Researcher: The target is a DUF402 domain-containing protein from a Chloroflexota bacterium, possibly just one domain of it. The site takes in its N-terminal strand and nearby strands and loops.

Target: MALRCVWTAIKPFAVGDFRLEQGDVMIECYYLAEWFNIFAIYSPQGTLKGWYCNITEPPTLTEEEIRWRDLALDLLILPDGREILLDEDEFEVLPLSPESRSRALEALARLREWHAERRFPFNEGLNGETIS

Starting minibinder: GETAEQDGNRLTFRFRDDEDEEGTEYEVEVIFEDGEDEVETFMRMLALLAKRHPRVARRLLQMYLRFLANQ

Predicted complex (target, then binder):
């Protein structure tokens, strides 16, 4: 599932050359069976700025609520191909079972594989192309 | 206008949020995998979306129910 919306959060965010700014467009991709989601981020003019990937447990549905757990591990992928792992120290101290920790690391490896293979959404906006 | 279209395993919604001050346009694409229960899968995807985008999730539910009614 992909959701395109204008970024409306007011908190600026920067890692190296990556900056999330007011008016940026996000295409948010959610997956039921993967331990991640992927946000493809474009300038207001449609130029790719990068992909922000969150490592998270899949949702668990109960009668009272839907639950998911953010695992505090994020992968930032830049248009030039660099991959920047964020909040690794926060991830290391989470009280996770060995199985959940293994699944999170597998999800990270799968993200890197999808990127290397240029699977959607990593196949868009390359070489200066704009979304339309 | 709003649309909901399915082509094979790909279900696409397009709509505008007129209550948003900027009139944000949305395109939401759900890709089902082989053997999935599409209704159950869509409802689970809505639950994920509702955490971050509750108005969009509500709108998508309405559009999906109309889509199913027109099958």
């Amino acid at each position: 599932m992909a959701l395109r919306c204008v970024w409306t959060a007011i908190k600026p965010f920067a890692v190296g050359d990556f900056r999330l700014e007011q008016g940026d467009v996000m295409i948010e991709c959610y997956y039921l069976a993967e331990w991640f989601n992927i946000f493809a981020i474009y300038s207001p003019q449609g130029t790719l700025k990068g992909w922000y990937c969150n490592i998270t447990e899949p949702p668990t549905l109960t009668e009272e609520e839907i639950r998911w757990r953010d695992l505090a591990l994020d992968l930032l992928i830049l248009p030039d191909g660099r991959e920047i792992l964020l909040d690794e120290d926060e991830f290391e101290v989470l009280p996770l079972s060995p199985e959940s920790r293994s699944r999170a690391l597998e999800a990270l490896a799968r993200l890197r594989e999808w990127h290397a293979e240029r699977r959607f959404p990593f196949n868009e906006g390359l070489n200066g192309e704009t979304i339309s | 206008g709003e649309t909901a279209e399915q082509d094979g395993n790909r279900l696409t919604f397009r709509f505008r949020d007129d209550e948003d001050e900027e009139g944000t346009e949305y395109e939401v694409e759900v890709i089902f995998e082989d053997g999935e229960d599409e209704v159950e899968t869509f409802m689970r995807m809505l639950a994920l979306l509702a955490k971050r985008h509750p108005r969009v999730a509500r709108r998508l539910l309405q559009m999906y129910l109309r889509f199913l009614a027109n099958q």

Modeller: All structures and binding effects here are predictions, not experimental findings. The best design so far is the reference, and each trial mutates it.

Researcher: The starting binder has no reliable pose, so its helix residue M45 has no known partner. Does M45->Y improve recognition of the target?

Modeller: Yes, predicted recognition improves greatly, making this the reference. Y45 rests against target M1 and L32, where its broad ring probably anchors the helix.

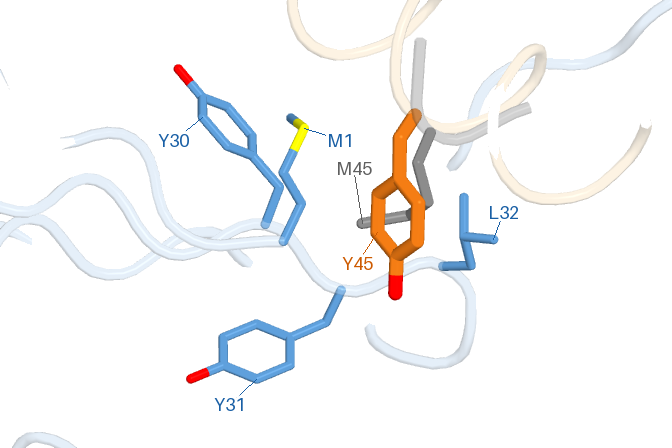
M45->Y beside target M1, Y30, Y31 and L32, with the old side chain gray, the new orange and the target blue. Throughout, dashed lines are the polar contacts of just the one model drawn; the text counts only contacts that most of the models share.

Researcher: Binder K51 lies against target W68, and H53 touches target L3 and hydrogen-bonds to E28. Would K51->V + H53->F make binding worse or better?

Modeller: Much worse, in the prediction, with no reliable pose left. Phenylalanine cannot make that hydrogen bond, though either mutation could be responsible.

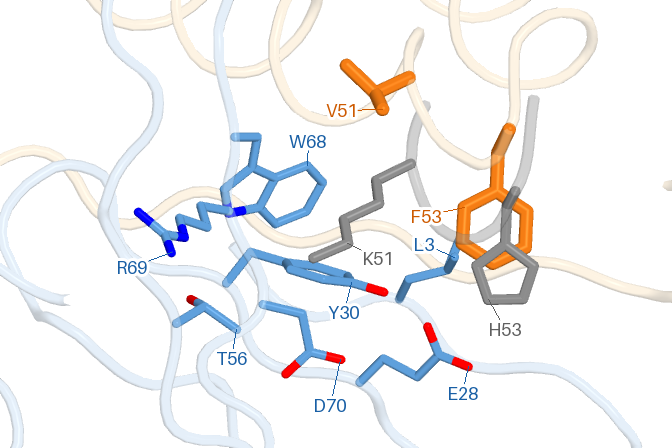
K51->V + H53->F near target L3, E28, Y30 and W68.

Researcher: Y45 sits on target M1 and L32, while R52 touches target F39 and forms a salt bridge with E28. Tell me if Y45->L + R52->L compromises binding.

Modeller: Yes, predicted binding suffers badly, and the pose becomes uncertain. Losing the ring and the salt bridge together may leave the helix too little grip.

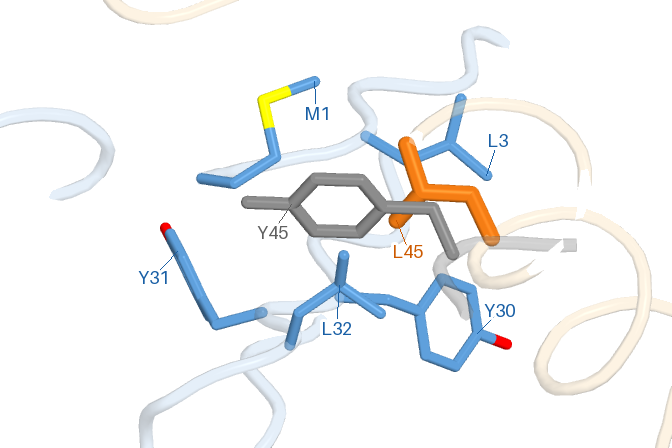
Y45->L near target M1, L3, Y30, Y31 and L32.

Researcher: Binder E29 pairs its backbone with target A2. With E29->Q + Y45->K, which also replaces the ring on target M1 and L32, how would the binder fare?

Modeller: Likely worse than the reference. The binder's strand slides two residues along the target's, pairing Q29 with target R4. K45 keeps the tyrosine's partners, but a charged chain may suit that greasy patch less.

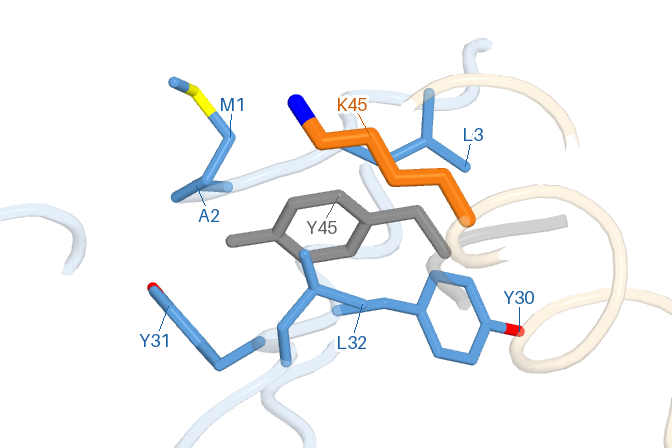
Y45->K near target M1, A2, L3 and L32.

Researcher: In that binder strand, Y26 touches target L3 and C5, and E27 pairs with target R4. Does Y26->D + E27->Y leave affinity intact?

Modeller: No, predicted affinity drops. The strand slides again: Y27 pairs with target V6, while D26 meets target W7 and hydrogen-bonds to the backbone of T8. Aspartate is probably poor cover for this nonpolar surface.

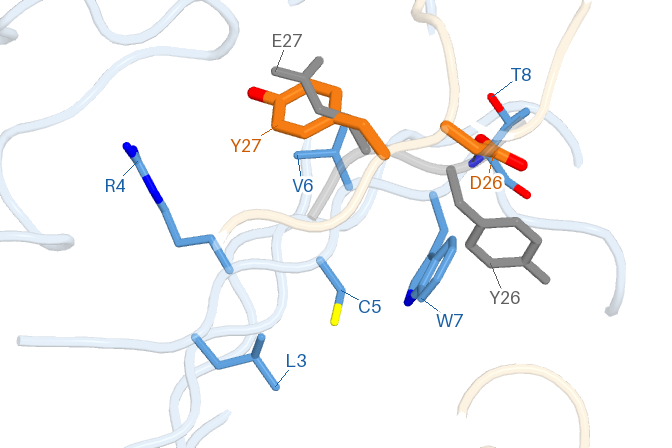
Y26->D + E27->Y along target L3 to T8.

Researcher: E29 pairs with target A2, and A50 grazes target W68. Does E29->K + A50->K improve recognition?

Modeller: No, predicted recognition worsens. K29 keeps the backbone bond and K50 finds no lasting partner, so the contacts offer little explanation.

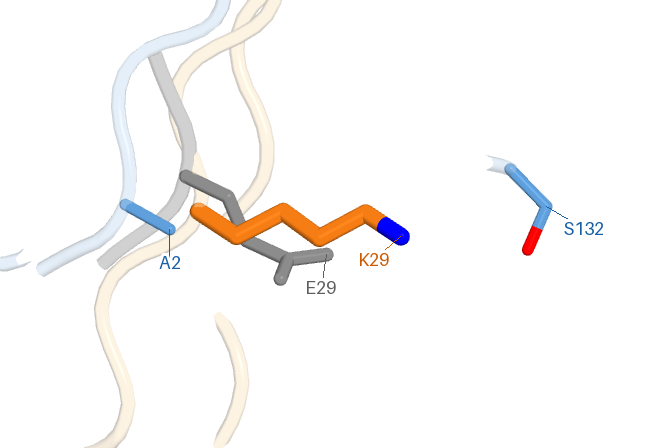
E29->K near target A2 and S132.

Researcher: Binder loop residue E22 brushes target T8 and Q22, and K51 lies on target W68. Would E22->F + K51->Q be worse or better?

Modeller: Better, by prediction, and it becomes the reference. Oddly, F22 has no stable contact here, and Q51 only skims target T56, E57 and P59. The strand slides, pairing E27 with target V6 and setting Y26 on target W7. That may help, but similar slides accompanied earlier losses.

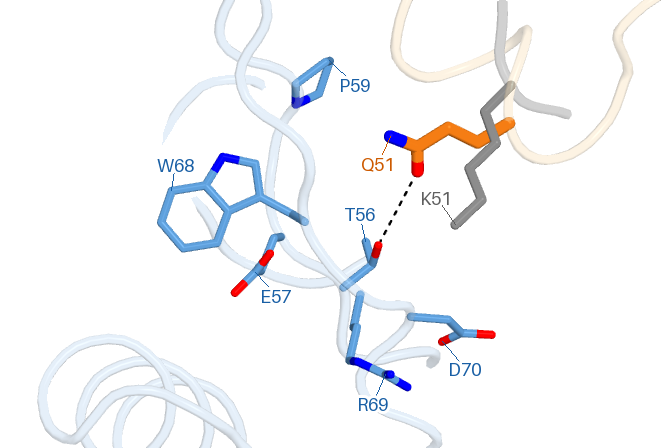
K51->Q near target T56, E57, P59 and W68.

Researcher: Binder L48 touches target Y30, L32 and P59, and R52 now touches target Y30 and F39. Tell me if L48->V + R52->F compromises binding.

Modeller: It doesn't; predicted binding strengthens, and both mutations carry forward. V48 loses target L32, while F52 nestles among target Y30, N37, F39 and N54. A ring plausibly suits those aromatic neighbours, though neither mutation is tried alone.

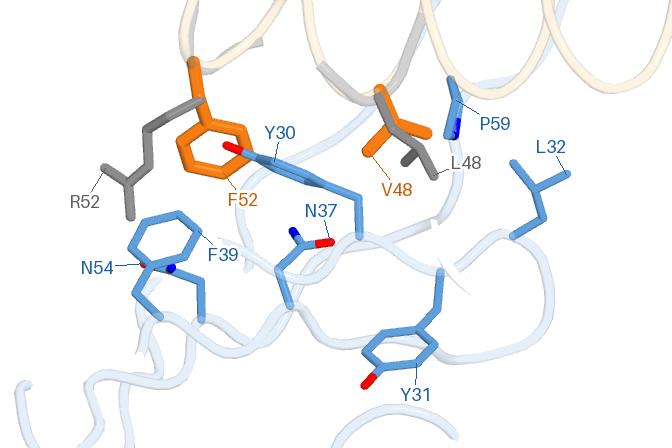
L48->V + R52->F among target Y30, L32, N37, F39, N54 and P59.

Researcher: V28 lies on target L3 and C5, and E29 has both a backbone bond and a salt bridge to target R4. How would V28->D + E29->W fare?

Modeller: Likely far worse than the reference. D28 moves to target M1, and W29 pairs with target A2, also touching R4 and I27. The salt bridge is gone, and aspartate probably suits both the strand and its nonpolar partners poorly.

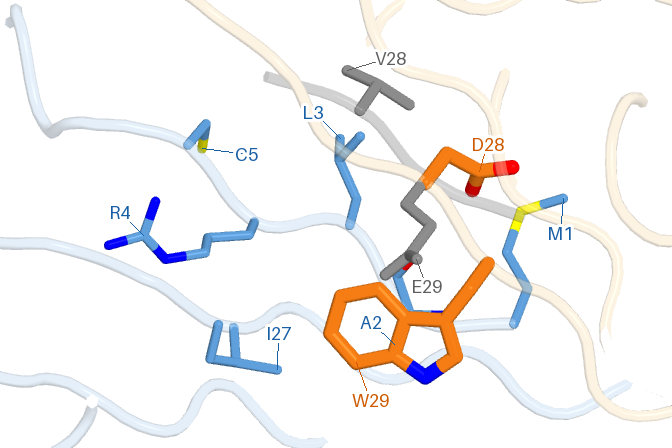
V28->D + E29->W near target M1 to C5 and I27.

Researcher: In the current reference, F22 rests on target I10 and K11. Does F22->L leave affinity intact?

Modeller: No, predicted affinity falls sharply. L22 touches target T8 instead. As this is a lone mutation, the phenylalanine matters, perhaps because its larger, flat surface holds the loop against the target.

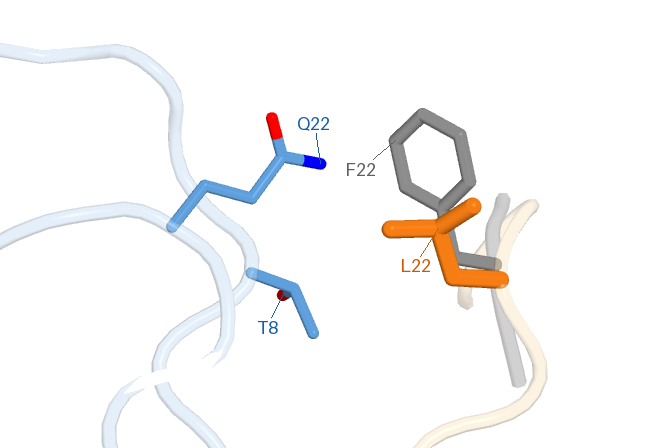
F22->L near target T8 and Q22, with the old binder laid onto the new pose.

Researcher: E29 binds target R4, and R44 leans on target L32. Does E29->F + R44->M improve recognition?

Modeller: No, predicted recognition is much worse. M44 adds target L61, but F29 pairs with target A2 as the strand slips back, and Y26 leaves target W7. The lost salt bridge and altered pairing may outweigh the added packing.

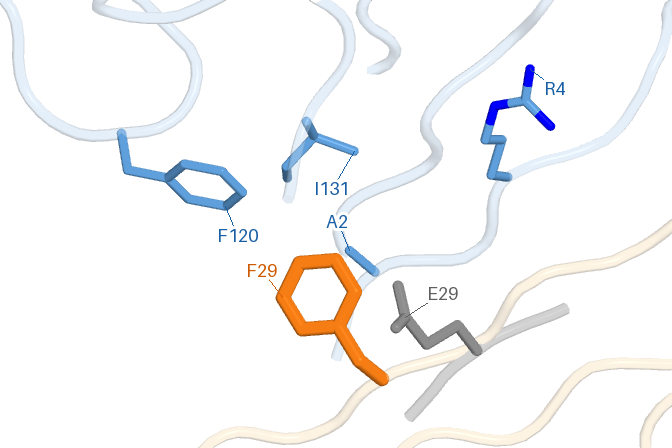
E29->F near target A2, R4, F120 and I131.

Researcher: F22 touches target I10 and K11, and V48 touches target Y30 and P59. Would F22->L + V48->A be worse or better?

Modeller: Much worse, as modelled. L22 again goes to target T8, A48 keeps only target P59, and the strand slips back. F22->L is already costly alone, so the alanine's share is unclear.

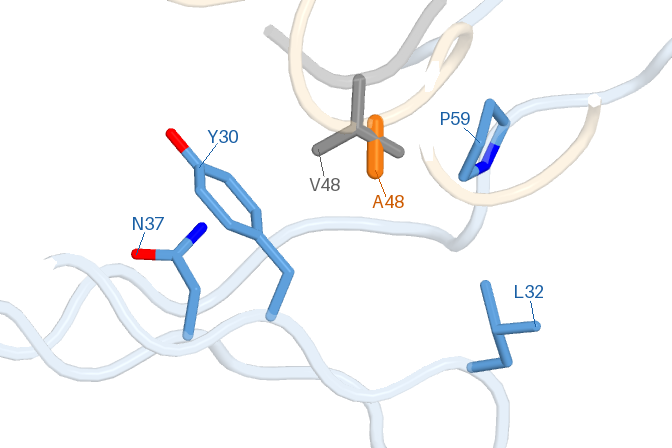
V48->A near target Y30, L32, N37 and P59.

Researcher: Binder R10 has no regular partner, and Q51 now lies against target W68. Tell me if R10->N + Q51->F compromises binding.

Modeller: Yes, severely, in the prediction. Neither new residue holds a contact, and V28 loses target C5. A ring at binder position 51 finds no stacking with target W68, but the size of the loss is hard to explain.

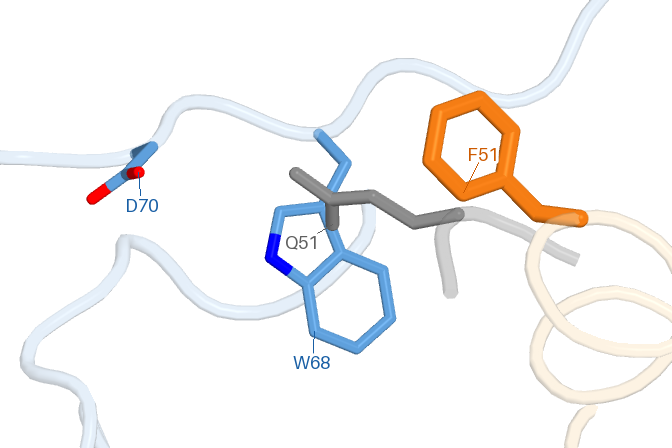
Q51->F near target W68 and D70.

Researcher: G23 grazes target I10, and V48 touches target Y30 and P59. How would G23->A + V48->L fare?

Modeller: Likely better than the reference, which it replaces. L48 regains target L32, and A23 settles on target W7. F22 now packs against target W7 and F13 and bonds to the backbone of I10, although E29 loses its salt bridge. Alanine may steady the loop while leucine fills more space under the helix.

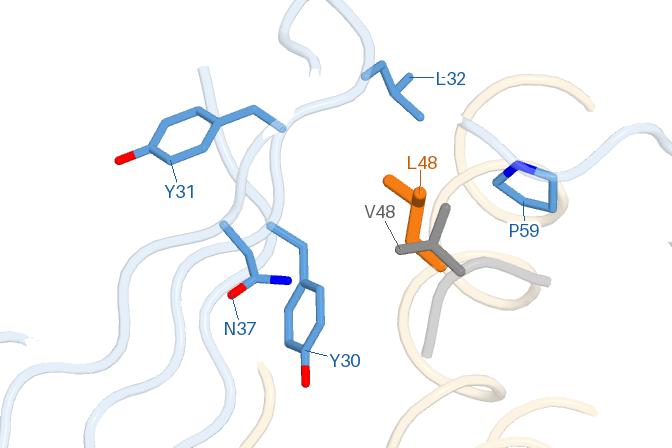
V48->L among target Y30, Y31, L32, N37 and P59.

Researcher: Binder E25 brushes target V6 and W7, and T41 brushes target L32. Does E25->L + T41->Y leave affinity intact?

Modeller: No, predicted affinity drops steeply. L25 remains peripheral and Y41 reaches target M1 and L32, but F22 loses target W7, I10 and F13. The extra helix contact may come at the loop's expense.

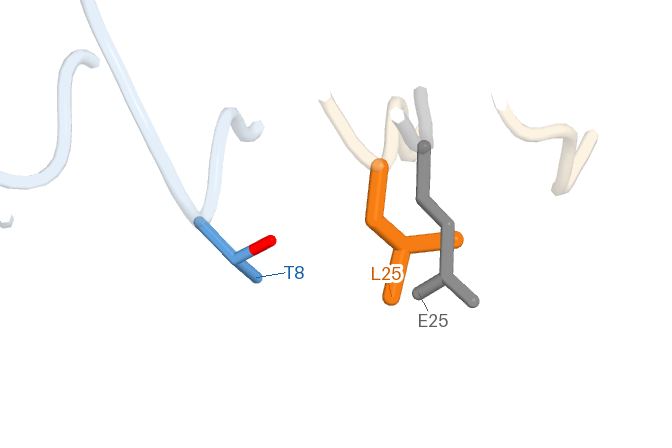
E25->L near target T8.

Researcher: R44 leans on target L32, and F52 on target Y30, F39 and N54. Does R44->K + F52->L improve recognition?

Modeller: No, predicted recognition worsens greatly. K44 adds target L61, L52 keeps only target Y30, and the strand slips back, loosening the loop. Leucine may underfill that spot, though the lysine could also contribute.

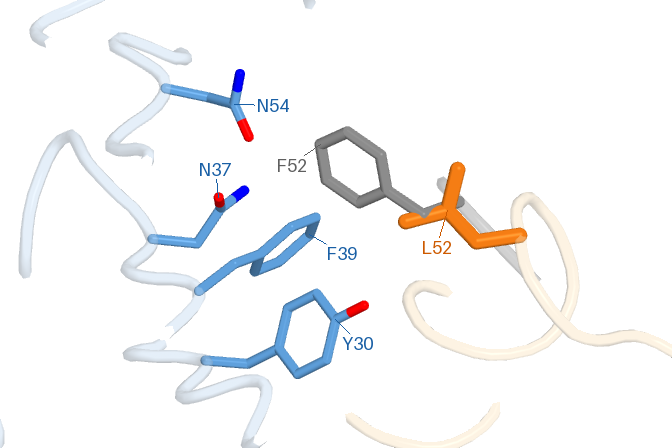
F52->L near target Y30, N37, F39 and N54.

Researcher: E27 pairs with target V6, and L48 sits among target Y30, L32 and P59. Would E27->K + L48->E be worse or better?

Modeller: Far worse, by prediction, despite a new salt bridge from binder E21 to target K11. K27 keeps its backbone bond, while E48 loses target L32. Placing a charge in that nonpolar patch is the likelier cause.

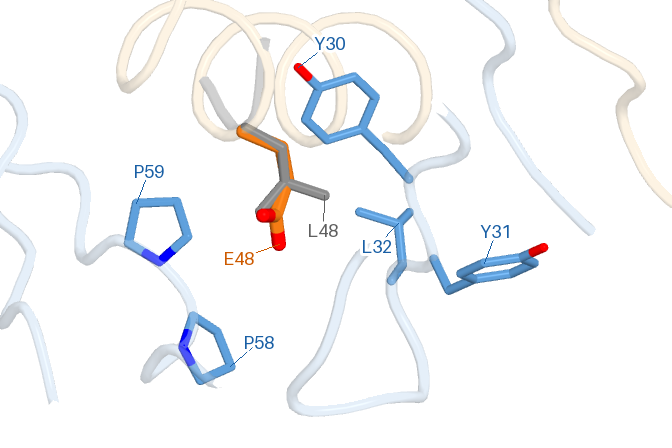
L48->E among target Y30, Y31, L32, P58 and P59.

Researcher: Binder F32 has no lasting target contact, and R44 touches target L32. Tell me if F32->W + R44->K compromises binding.

Modeller: Yes, predicted binding is much weaker. W32 stays off the target, K44 again adds target L61, and the strand and loop slip. Every replacement of R44 accompanies such a slip, which hints that arginine matters, but none is tried alone.

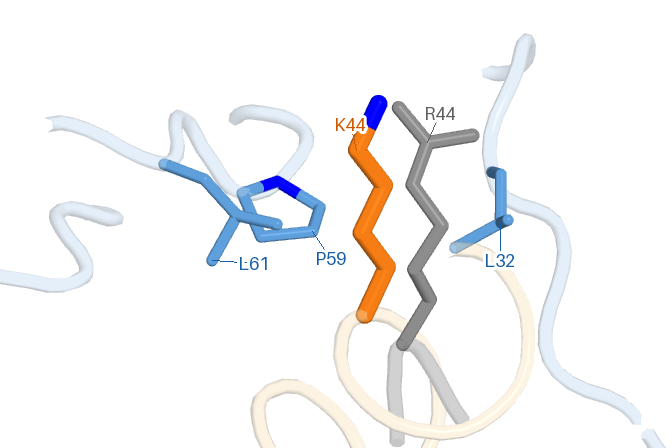
R44->K near target L32, P59 and L61.

Researcher: Which design is best overall?

Modeller: The one with E22->F + G23->A + M45->Y + K51->Q + R52->F, with leucine restored at position 48. It has a confident modelled interface and is predicted to bind far better than the start.

Final binder: GETAEQDGNRLTFRFRDDEDEFATEYEVEVIFEDGEDEVETFMRYLALLAQFHPRVARRLLQMYLRFLANQ

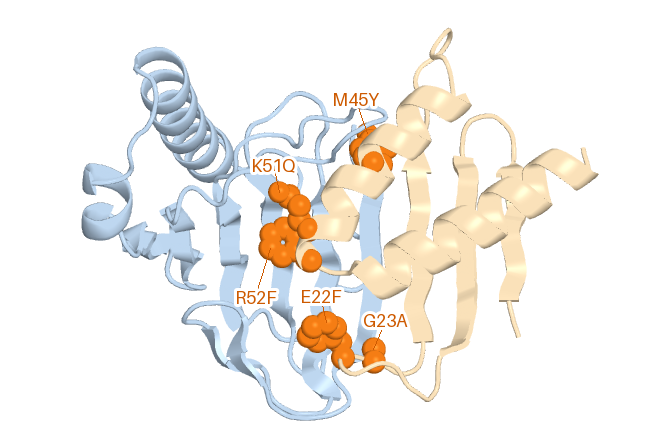
The whole final complex, with the target pale blue, the binder pale orange and side chains that differ from the start as orange spheres.

Researcher: What does this target want from a binder?

Modeller: The predictions favor a strand paired with the target's first strand, with binder E27 opposite V6 and E29 opposite R4. Nonpolar Y26, V28 and V30 cover target L3, C5 and W7. In the preceding loop, aromatic F22 and small A23 meet target W7, with F22 also reaching F13.

On the helix, they favor aromatic Y45 by the target's N-terminus and L32, aliphatic L48 and L49 around target Y30, and aromatic F52 by target F39. Binder R44 rests on target L32, Q51 on target W68, and H53 hydrogen-bonds to target E28.

The predictions argue against charges at binder positions 26, 28, 45 and 48, leucine in place of the rings at 22, 45 and 52, and added bulk that displaces the strand or loop. The evidence is firmest for Y45 and F22, since only those positions are mutated alone.